The target is a KH domain-containing protein from Candidatus Aenigmatarchaeota archaeon: MRVFDKGMLHLISIFELVTGVAPMDCIDEPEKTYFVVDKKKMGAVLANKGKKIKTLENHIRKRVVIFSYQESVEEFLKEAISDTIKLKEAEDKSLKIFVSAHDSKKVKGDGDAIKSFLGRLYNVEDVVFRR

The starting antibody Fv, numbered sequentially along each chain: VH: EVQLQQSGPELVKPGASVKISCKASGYTSTYNIINWMKQSPEKSLEWIGEILIELGLTTDNQKFKAKATLTVDKSSSTAYMQLKSLTSEDSAVYYCARLLDGYWGQGTSVTVSS VL: DIVLTQSPASLAVSLGQRATISCRASESVGSGSIIFLQWYQQKPGQPPKVLIYAASKLASGVPARFSGSGSGTDFSLNIHPVEEDDIAMYFCQQSVNRTTTFGGGTKLEIK

The predicted pose of the binder on its target:
């Protein structure tokens, strides 16, 4: 499901003005805002010890989380969660993502945004996190 | 709830400069990107550029780069556009706007005549 | 710059009927999942008023008889039923890569 909120479009505009990079997607939540950026552009966004992102966070008064868009779902998930994740496509065509106990807290915090980005950017709809 | 108030009409001679103001009032968010547009009678709207008031960051249309300079006064939430070396081709109505929000100033008529 | 080509340039429609205005972009007006296309209405002597943002989202206070659709390079504004208050100029607008362009406009009249 694609939901294009006017508030999200405002955040995208500010992100691009501050960083010089057009994001590929955005999800706004009460405590943090997520952006997805092409992997080739991550260096520009994070240059100078992330000074542009700190400027953005200070301006919007909210945490900013940036995920790197990758060539594959697996690479995206490893960058977003951990190199230790395992993937398995189940018989019901759901994608099962096995995470360690160490990484479970990150999945609890960011899992819904990650699922949404997988649907929007990779056309992967049935995503389940497992231990 | 956001209002954009532009400065009044300008009647000027060729070669002069003008500075148009656009004051934002009402509830302000963290998003104050002011866009400037030109509308002449024989043409559609043309985008001149944009400026984020709080940080002074701009994106300029290359076509207008030598003609227009965008600035801000953050303390008054006012954006400015200066047009220089005016010719009759610059006669138009100029708008400021927060395009995504749909808040437009009332327009400033600039007439360049000898 | 992305060129937006509107058609028709002028449209006359009977009250209560459907008006459809086309906007074609010279290249895609999206980034990933994001679509940077808006529709505006402008009446004589007034600044433009936003009708539709993100290609299909109705702006606040705009009647539901206005709708937008499309993706990639082909977009449409639909007005149904057309009312006398709808006599105006209509523009599409895009802002990909922070570079804004407008369509040439479509004049809507009642016949």
């Amino acid at each position: 499901m694609r939901v294009f909120d006017k508030g999200m479009l405002h955040l995208i505009s500010i992100f691009e003005l501050v960083t010089g990079v057009a994001p590929m997607d955005c999800i706004d939540e009460p405590e943090k805002t997520y952006f997805v950026v092409d992997k080739k552009k991550m260096g520009a966004v994070l240059a100078n010890k992330g000074k542009k992102i700190k400027t953005l966070e200070n301006h919007i008064r909210k945490r900013v989380v940036i995920f790197s868009y990758q060539e594959s779902v697996e690479e995206f998930l490893k960058e977003a969660i951990s190199d230790t994740i395992k993937l398995k496509e189940a018989e019901d065509k759901s994608l099962k993502i096995f995470v360690s106990a160490h990484d479970s807290k990150k999945v609890k915090g960011d899992g819904d945004a990650i699922k949404s980005f997988l649907g929007r950017l990779y056309n992967v709809e049935d995503v389940v996190f497992r231990r | 709830e956001v209002q954009l108030q532009q400065s009044g009409p300008e009647l000027v001679k060729p070669g002069a400069s003008v500075k148009i103001s656009c004051k934002a009032s009402g509830y302000t968010s963290t998003y104050n990107i002011i866009n400037w547009m030109k509308q002449s009678p024989e043409k559609s709207l043309e985008w001149i550029g944009e400026i984020l008031i709080e940080l002074g960051l701009t994106t300029d249309n290359q076509k207008f780069k030598a003609k227009a300079t965008l600035t801000v006064d953050k303390s008054s939430s006012t954006a400015y556009m200066q047009l220089k070396s005016l010719t009759s081709e610059d006669s138009a109505v100029y708008y400021c706007a927060r395009l995504l929000d749909g808040y437009w100033g009332q327009g400033t008529s600039v007439t360049v005549s000898s | 710059d992305i060129v937006l080509t509107q058609s028709p340039a002028s449209l006359a429609v009977s009250l209560g009927q459907r008006a459809t205005i086309s906007c074609r972009a010279s290249e895609s007006v999206g980034s990933g999942s994001i679509i940077f296309l808006q529709w505006y209405q402008q009446k004589p002597g007034q600044p433009p008023k936003v009708l539709i943002y993100a290609a299909s989202k109705l702006a606040s206070g705009v009647p539901a008889r206005f709708s937008g659709s499309g993706s990639g390079t082909d977009f449409s504004l639909n007005i149904h039923p057309v009312e006398e208050d709808d006599i105006a100029m209509y523009f599409c607008q895009q802002s990909v890569n922070r570079t804004t362009t407008f369509g040439g406009g479509t004049k809507l009249e009642i016949k």

All structures and binding changes here are computed predictions, not laboratory measurements.

Should you prioritize a design with heavy E50I and light I35M? Heavy Glu50 in CDR-H2 grazes target Leu17, and light Ile35 in CDR-L1 has no stable contact.

Result: No, predicted binding falls. Heavy Ile50 rests against target Leu17, but heavy Ile33 loses that residue and target Ser13, suggesting that the new contact displaces existing ones.

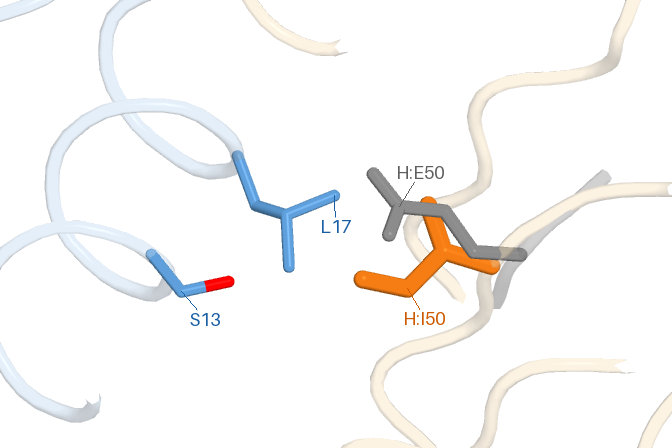
Heavy E50I with target Ser13 and Leu17, showing the old side chain in gray, the new in orange and the target in blue. Each close-up shows one of several predicted models, with close polar atoms joined by dashes; the text goes by what most predictions agree on, which may be fewer bonds.

Would you keep or drop heavy T58I with light N97T? Heavy Thr58 brushes target Leu17, while light Asn97 in CDR-L3 brushes target Glu16 and Ala22.

Result: Drop it; modelled binding suffers. Both replacements stay peripheral, but light Arg98 loses its hydrogen bond and packing with target Ser13, a possible cause.

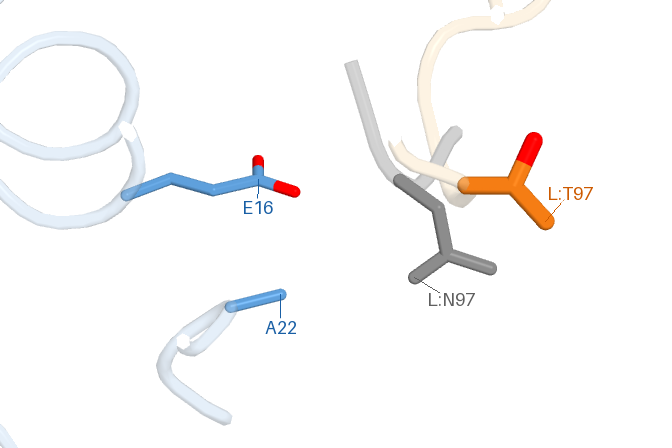
Light N97T with target Glu16 and Ala22.

Are heavy Y31K and light N97G bad news for binding? Heavy Tyr31 in CDR-H1 lies against target His10 and Ile14; light Asn97 sits at the margin.

Result: Yes, binding is predicted to weaken. Heavy Lys31 gives up target Ile14 but keeps target His10, adding a backbone hydrogen bond. Light Gly97 stays marginal, and the contacts do not reveal which change hurts.

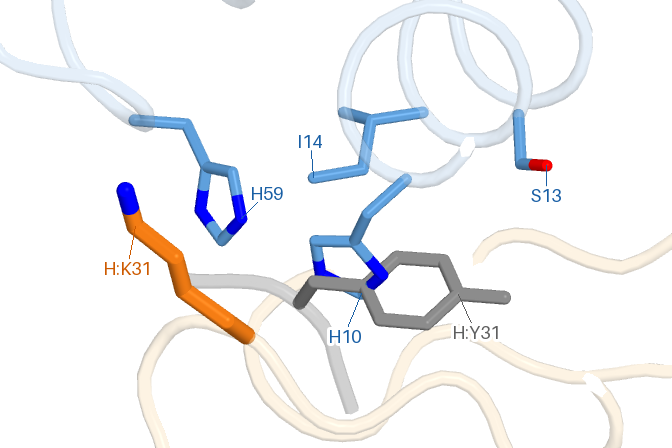
Heavy Y31K with target His10, Ser13, Ile14 and His59.

Does a design with heavy L57I and D101R retain less affinity than the parent sequence? Heavy Leu57 touches target Val18, and heavy Asp101 in CDR-H3 hydrogen-bonds to target His10.

Result: No, predicted affinity is about the same, and the parent stays. The antibody binds in a different orientation, with heavy Ile57 against target Asp5 and Leu9. Heavy Arg101 forms a salt bridge with target Glu16, perhaps offsetting the lost contacts.

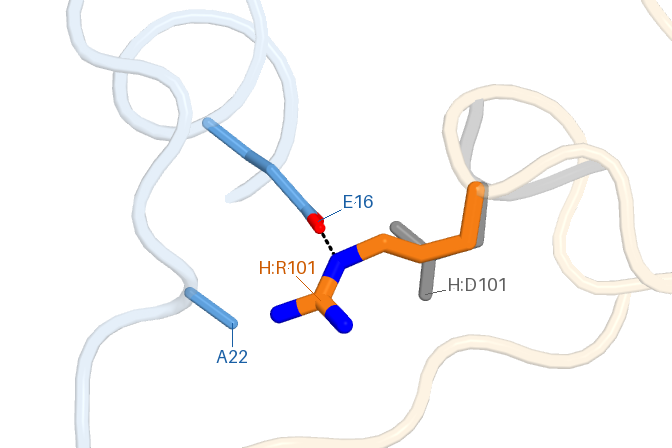
Heavy D101R with target Glu16 and Ala22, the old binder laid onto the new pose.

What do you expect from heavy Y31F and L55M? Heavy Tyr31 covers target His10 and Ile14, while heavy Leu55 in CDR-H2 skims target Val18 and Thr55.

Result: Binding is likely impaired. Heavy Phe31 adds target Leu11, and heavy Met55 settles against target Val18, Thr55 and His59. However, heavy Thr30 loses its backbone hydrogen bond to target His59, which the extra packing may not repay.

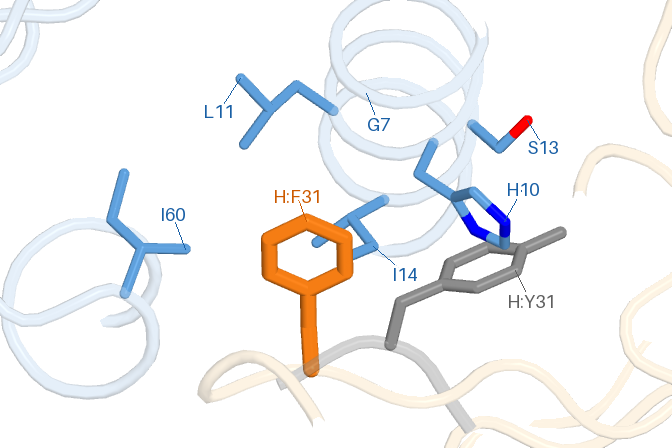
Heavy Y31F with target His10, Leu11 and Ile14.

Is a design with heavy D101Y and light S33Y worth making first? Heavy Asp101 hydrogen-bonds to target His10. Light Ser33 in CDR-L1 touches target Phe4, pairs backbones with target Met24 and hydrogen-bonds to target Asp25.

Result: No, computed binding drops. Heavy Tyr101 lies against target Lys6 and His10, and light Tyr33 reaches target Arg120 while keeping the backbone pairing. The hydrogen bonds to target His10 and Asp25 disappear, so the rings may be poor substitutes for short polar groups.

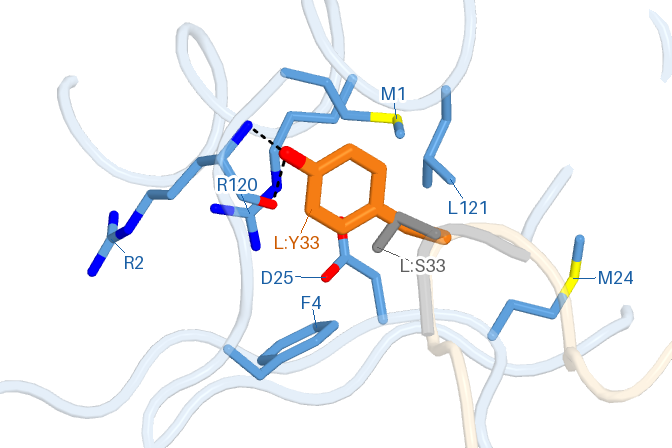
Light S33Y with target Phe4, Met24, Asp25 and Arg120.

Would you keep or drop heavy I33F with L55Q? Heavy Ile33 sits against Ser13 and Leu17 on a target helix; heavy Leu55 skims target Val18 and Thr55.

Result: Drop it; predicted binding suffers badly. No reliable bound arrangement emerges. The larger ring may crowd the helix, or glutamine may suit its partly hydrophobic surroundings poorly.

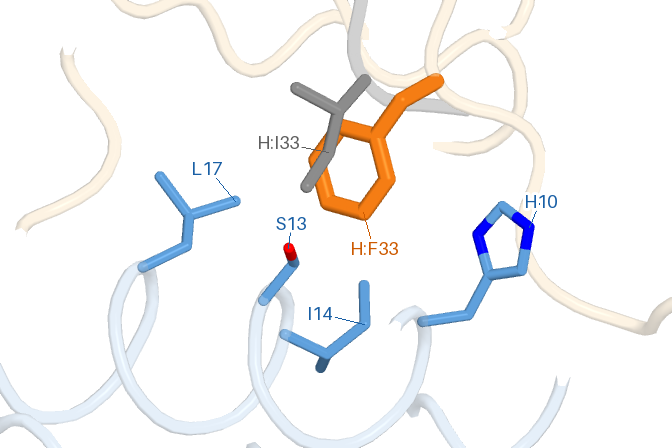
Heavy I33F with target His10, Ser13, Ile14 and Leu17.

Do heavy Y31K and light S31N spell trouble for binding? Heavy Tyr31 contacts target His10 and Ile14, and light Ser31 hydrogen-bonds to the backbone of target Pro23.

Result: No, predicted binding rises, and this becomes the parent sequence. Heavy Lys31 hydrogen-bonds to the backbone of target His59, while light Asn31 keeps the Pro23 bond and adds packing on target Met24. These gains apparently outweigh the hydrogen bonds lost by heavy Thr30 and Asp101. Heavy Y31K fared worse alongside light N97G, so its partner seems to matter, though neither change is tested alone.

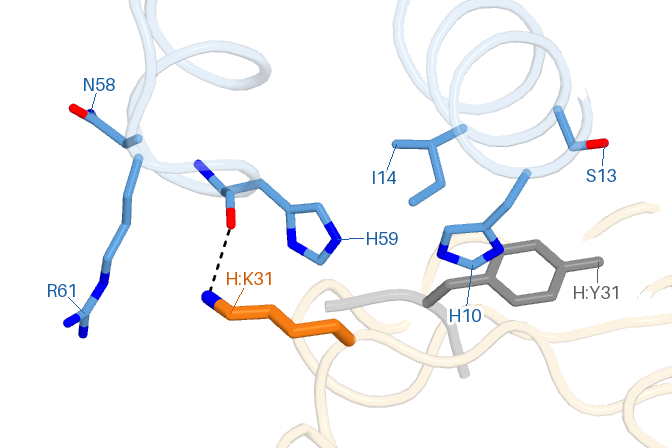
Heavy Y31K with target His10, Ile14 and His59.

Does adding heavy S29F and N32H leave less affinity than the parent sequence has? In CDR-H1, heavy Ser29 has no lasting contact and heavy Asn32 just reaches target His10.

Result: No, modelled affinity is higher, and both changes carry forward. Heavy His32 packs against target His10, plausibly because its ring offers a broader surface. Heavy Phe29 makes no stable contact but could shape the loop, so the credit cannot be divided.

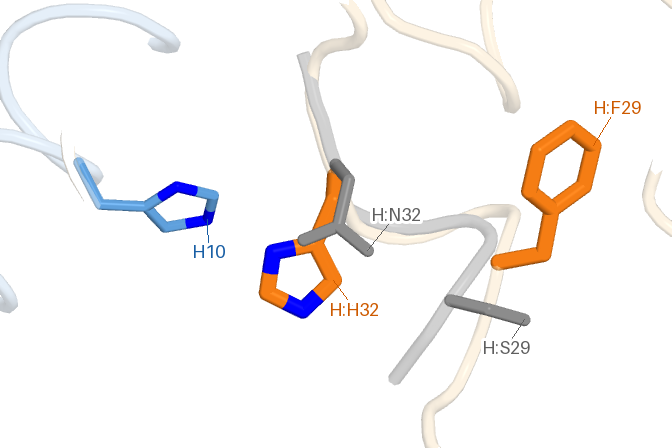
Heavy N32H and S29F with target His10.

What is the expected outcome of light I34G and A54S? Light Ile34 nestles among target Phe4, Ile12, Met24 and Asp25. Light Ala54 in CDR-L2 grazes target Phe4 and Leu9.

Result: Binding is likely much impaired. Light Ser54 hydrogen-bonds to the backbone of target Phe4, but light Gly34 only brushes the target's N-terminal residues. Removing the branched side chain probably costs a hydrophobic anchor.

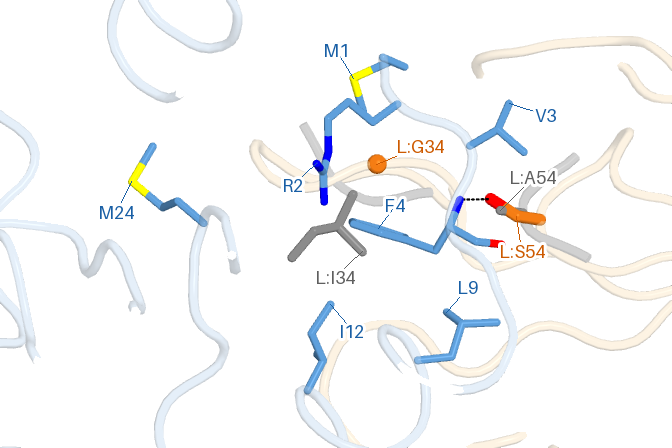
Light I34G and A54S with target Phe4, Ile12 and Met24.

Should heavy E50F with light S33V get priority? Heavy Glu50 now rests on target Leu17, and light Ser33 hydrogen-bonds to target Asp25 and the Met24 backbone.

Result: No, predicted binding falls sharply. Light Val33, lacking a hydroxyl, merely packs against target Asp25 and Leu121. Heavy Phe50 contacts target Leu17 while heavy Ile33 loses its hold on the helix, as with heavy E50I. Both losses may contribute.

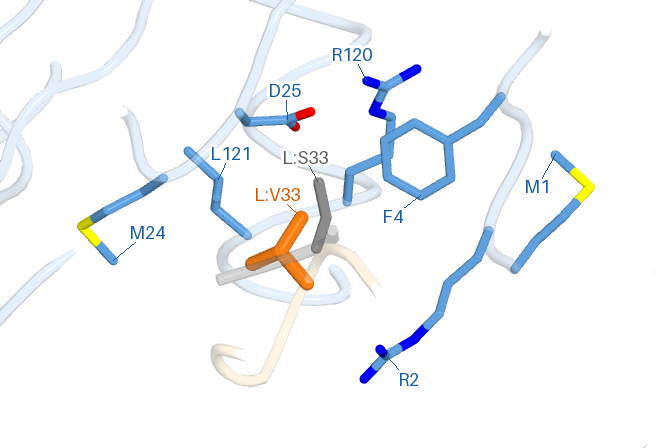
Light S33V with target Met24, Asp25 and Leu121.

Would you keep or drop heavy L55T with light I35Y? In the current parent, heavy Leu55 lies against target Thr55 and His59, while light Ile35 skims target Leu9.

Result: Drop it; computed binding is far weaker. Heavy Thr55 seems too short to maintain the packing. Light Tyr35 finds no stable partner, and nearby light Ser33 loses its backbone pairing with target Met24.

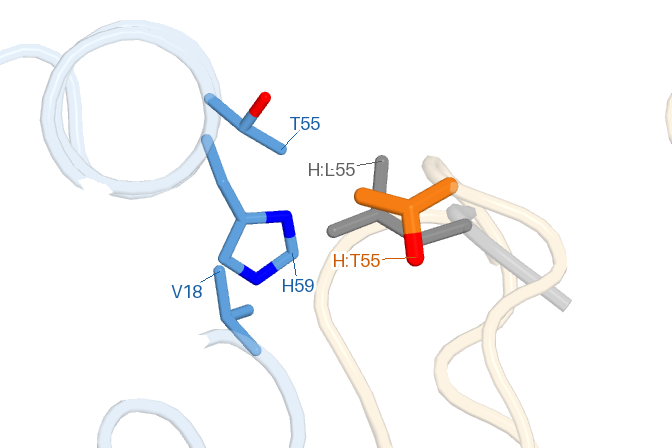
Heavy L55T with target Val18, Thr55 and His59.

Are heavy L52V and L55T bad news? Heavy Leu52 contacts target Ile14 and His59, and heavy Leu55 contacts target Thr55 and His59.

Result: Yes, predicted binding suffers greatly. Heavy Val52 shifts to target Leu17, heavy Thr55 loses contact, and heavy Glu54 no longer hydrogen-bonds to target His59. Shortening both leucines probably loosens CDR-H2 from the target.

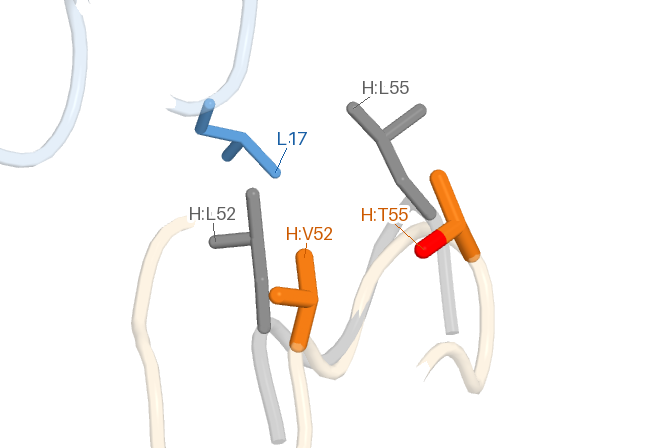
Heavy L52V and L55T with target Leu17, the old binder laid onto the new pose.

Does a design with heavy L52S and L55R hold less affinity than the parent sequence? Both leucines pack against target His59.

Result: Yes, far less is predicted, and the complex has no dependable placement. A small polar residue and a long charged one presumably cannot reproduce the leucines' nonpolar surface.

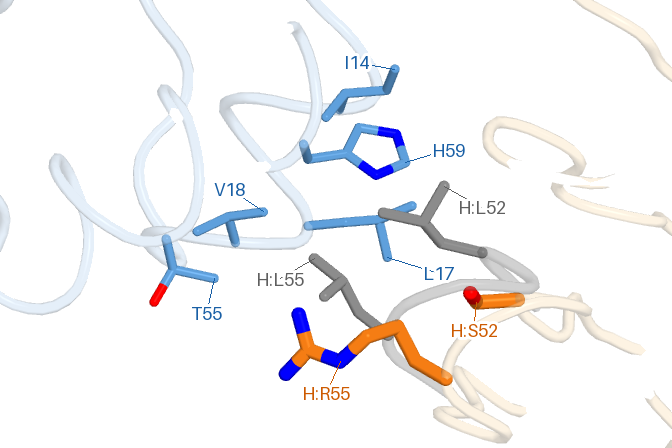
Heavy L55R and L52S with target Ile14, Thr55 and His59, the variant laid onto the earlier design's pose.

How should heavy T59V with light Q38K compare with the parent sequence? Heavy Thr59 grazes target Leu17, and light Gln38 grazes target Leu9.

Result: Binding is likely weaker. Heavy Val59 remains peripheral and light Lys38 has no stable contact. These small differences do not explain the decline.

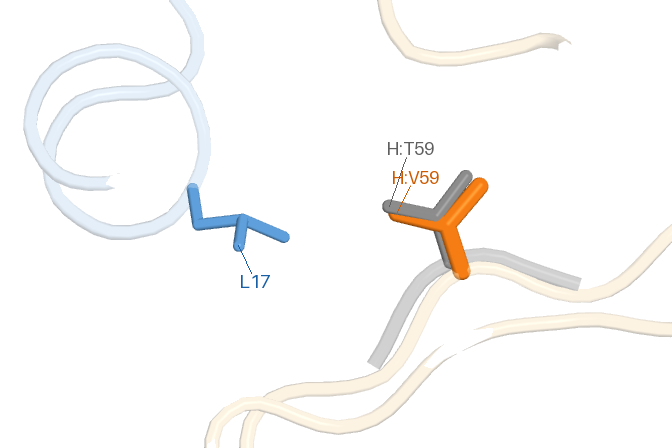
Heavy T59V with target Leu17.

Would you prioritize heavy K31R with T59Y? Heavy Lys31 hydrogen-bonds through its backbone to target His10, and also to the backbone of target His59. Heavy Thr59 brushes target Leu17.

Result: No, modelled binding declines. Heavy Arg31 bonds to the backbone of target His59 and Ile60, but loses the His10 bond and approaches target Arg61, where like charges may repel. Heavy Tyr59 stays marginal.

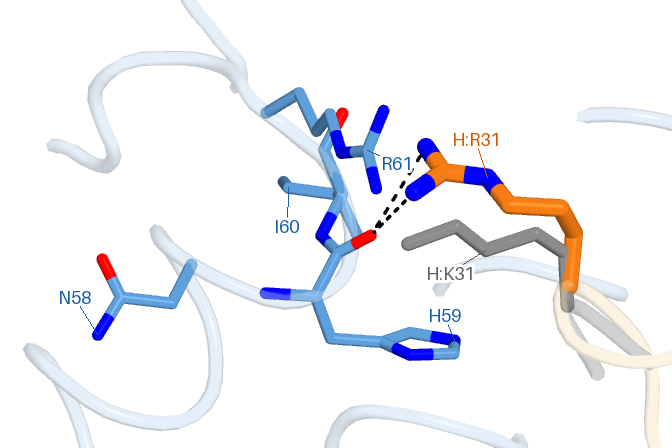
Heavy K31R with target His59, Ile60 and Arg61.

Would you keep or drop heavy L52Y with light I34N? Heavy Leu52 meets target Ile14 and His59, while light Ile34 sits among target Phe4, Ile12, Met24 and Asp25.

Result: Drop it; predicted binding is far worse, with no trustworthy bound structure. Tyrosine may be too bulky for its site, and asparagine too polar for a largely hydrophobic patch.

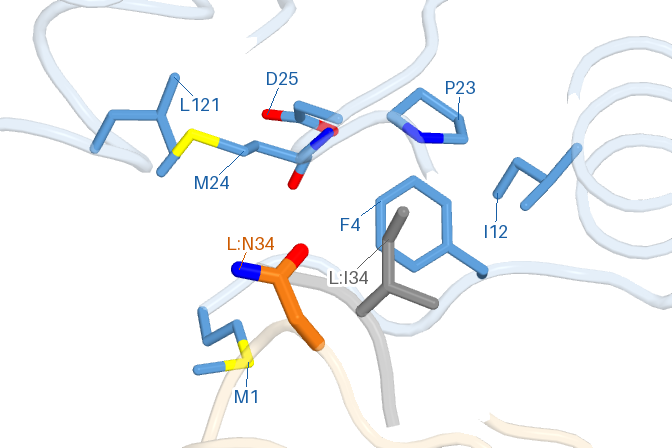
Light I34N with target Phe4, Ile12 and Met24, the variant laid onto the earlier design's pose.

The best design carries heavy S29F, Y31K and N32H with light S31N. It has a confidently modelled interface and is predicted to bind far better than the start.

Its sequence: VH: EVQLQQSGPELVKPGASVKISCKASGYTFTKHIINWMKQSPEKSLEWIGEILIELGLTTDNQKFKAKATLTVDKSSSTAYMQLKSLTSEDSAVYYCARLLDGYWGQGTSVTVSS VL: DIVLTQSPASLAVSLGQRATISCRASESVGNGSIIFLQWYQQKPGQPPKVLIYAASKLASGVPARFSGSGSGTDFSLNIHPVEEDDIAMYFCQQSVNRTTTFGGGTKLEIK

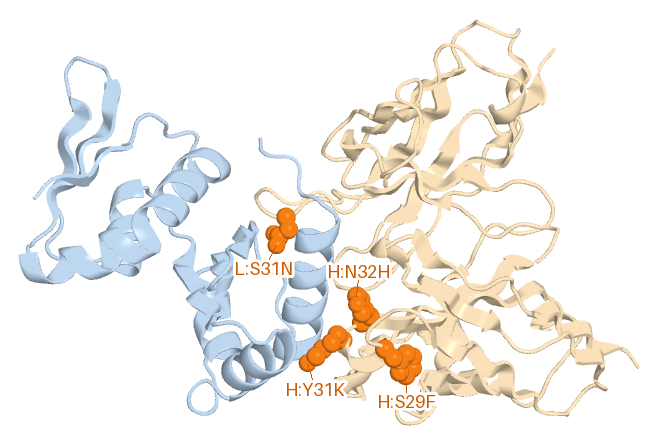
The final complex, with the target pale blue, the binder pale orange and the changed side chains as orange spheres.

The predictions favor a binder that spans the target's helices and the neighboring strand, although paired changes leave each position's share uncertain. Medium-sized aliphatic side chains suit the main packing sites: heavy Ile33 on target Ser13 and Leu17, heavy Leu52 and Leu55 around target His59, and light Ile34 among target Phe4, Ile12 and Met24. Light Phe36 adds aromatic packing on target Ile12, while heavy Leu100 and light Tyr53 cover target Leu9.

Polar residues complete the favored interface. Heavy Lys31 and Glu54 hydrogen-bond to target His59, and heavy His32 lies against target His10. Light Asn31 and Ser33 bond along target Ala22 to Asp25, and light Arg98 bonds to target Ser13.

The predictions argue against shrinking, enlarging or adding polarity to the aliphatic anchors, replacing light Ser33 or heavy Glu50 with hydrophobic residues, and bringing arginine close to target Arg61. Extra packing generally looks like a poor trade when it costs established hydrogen bonds.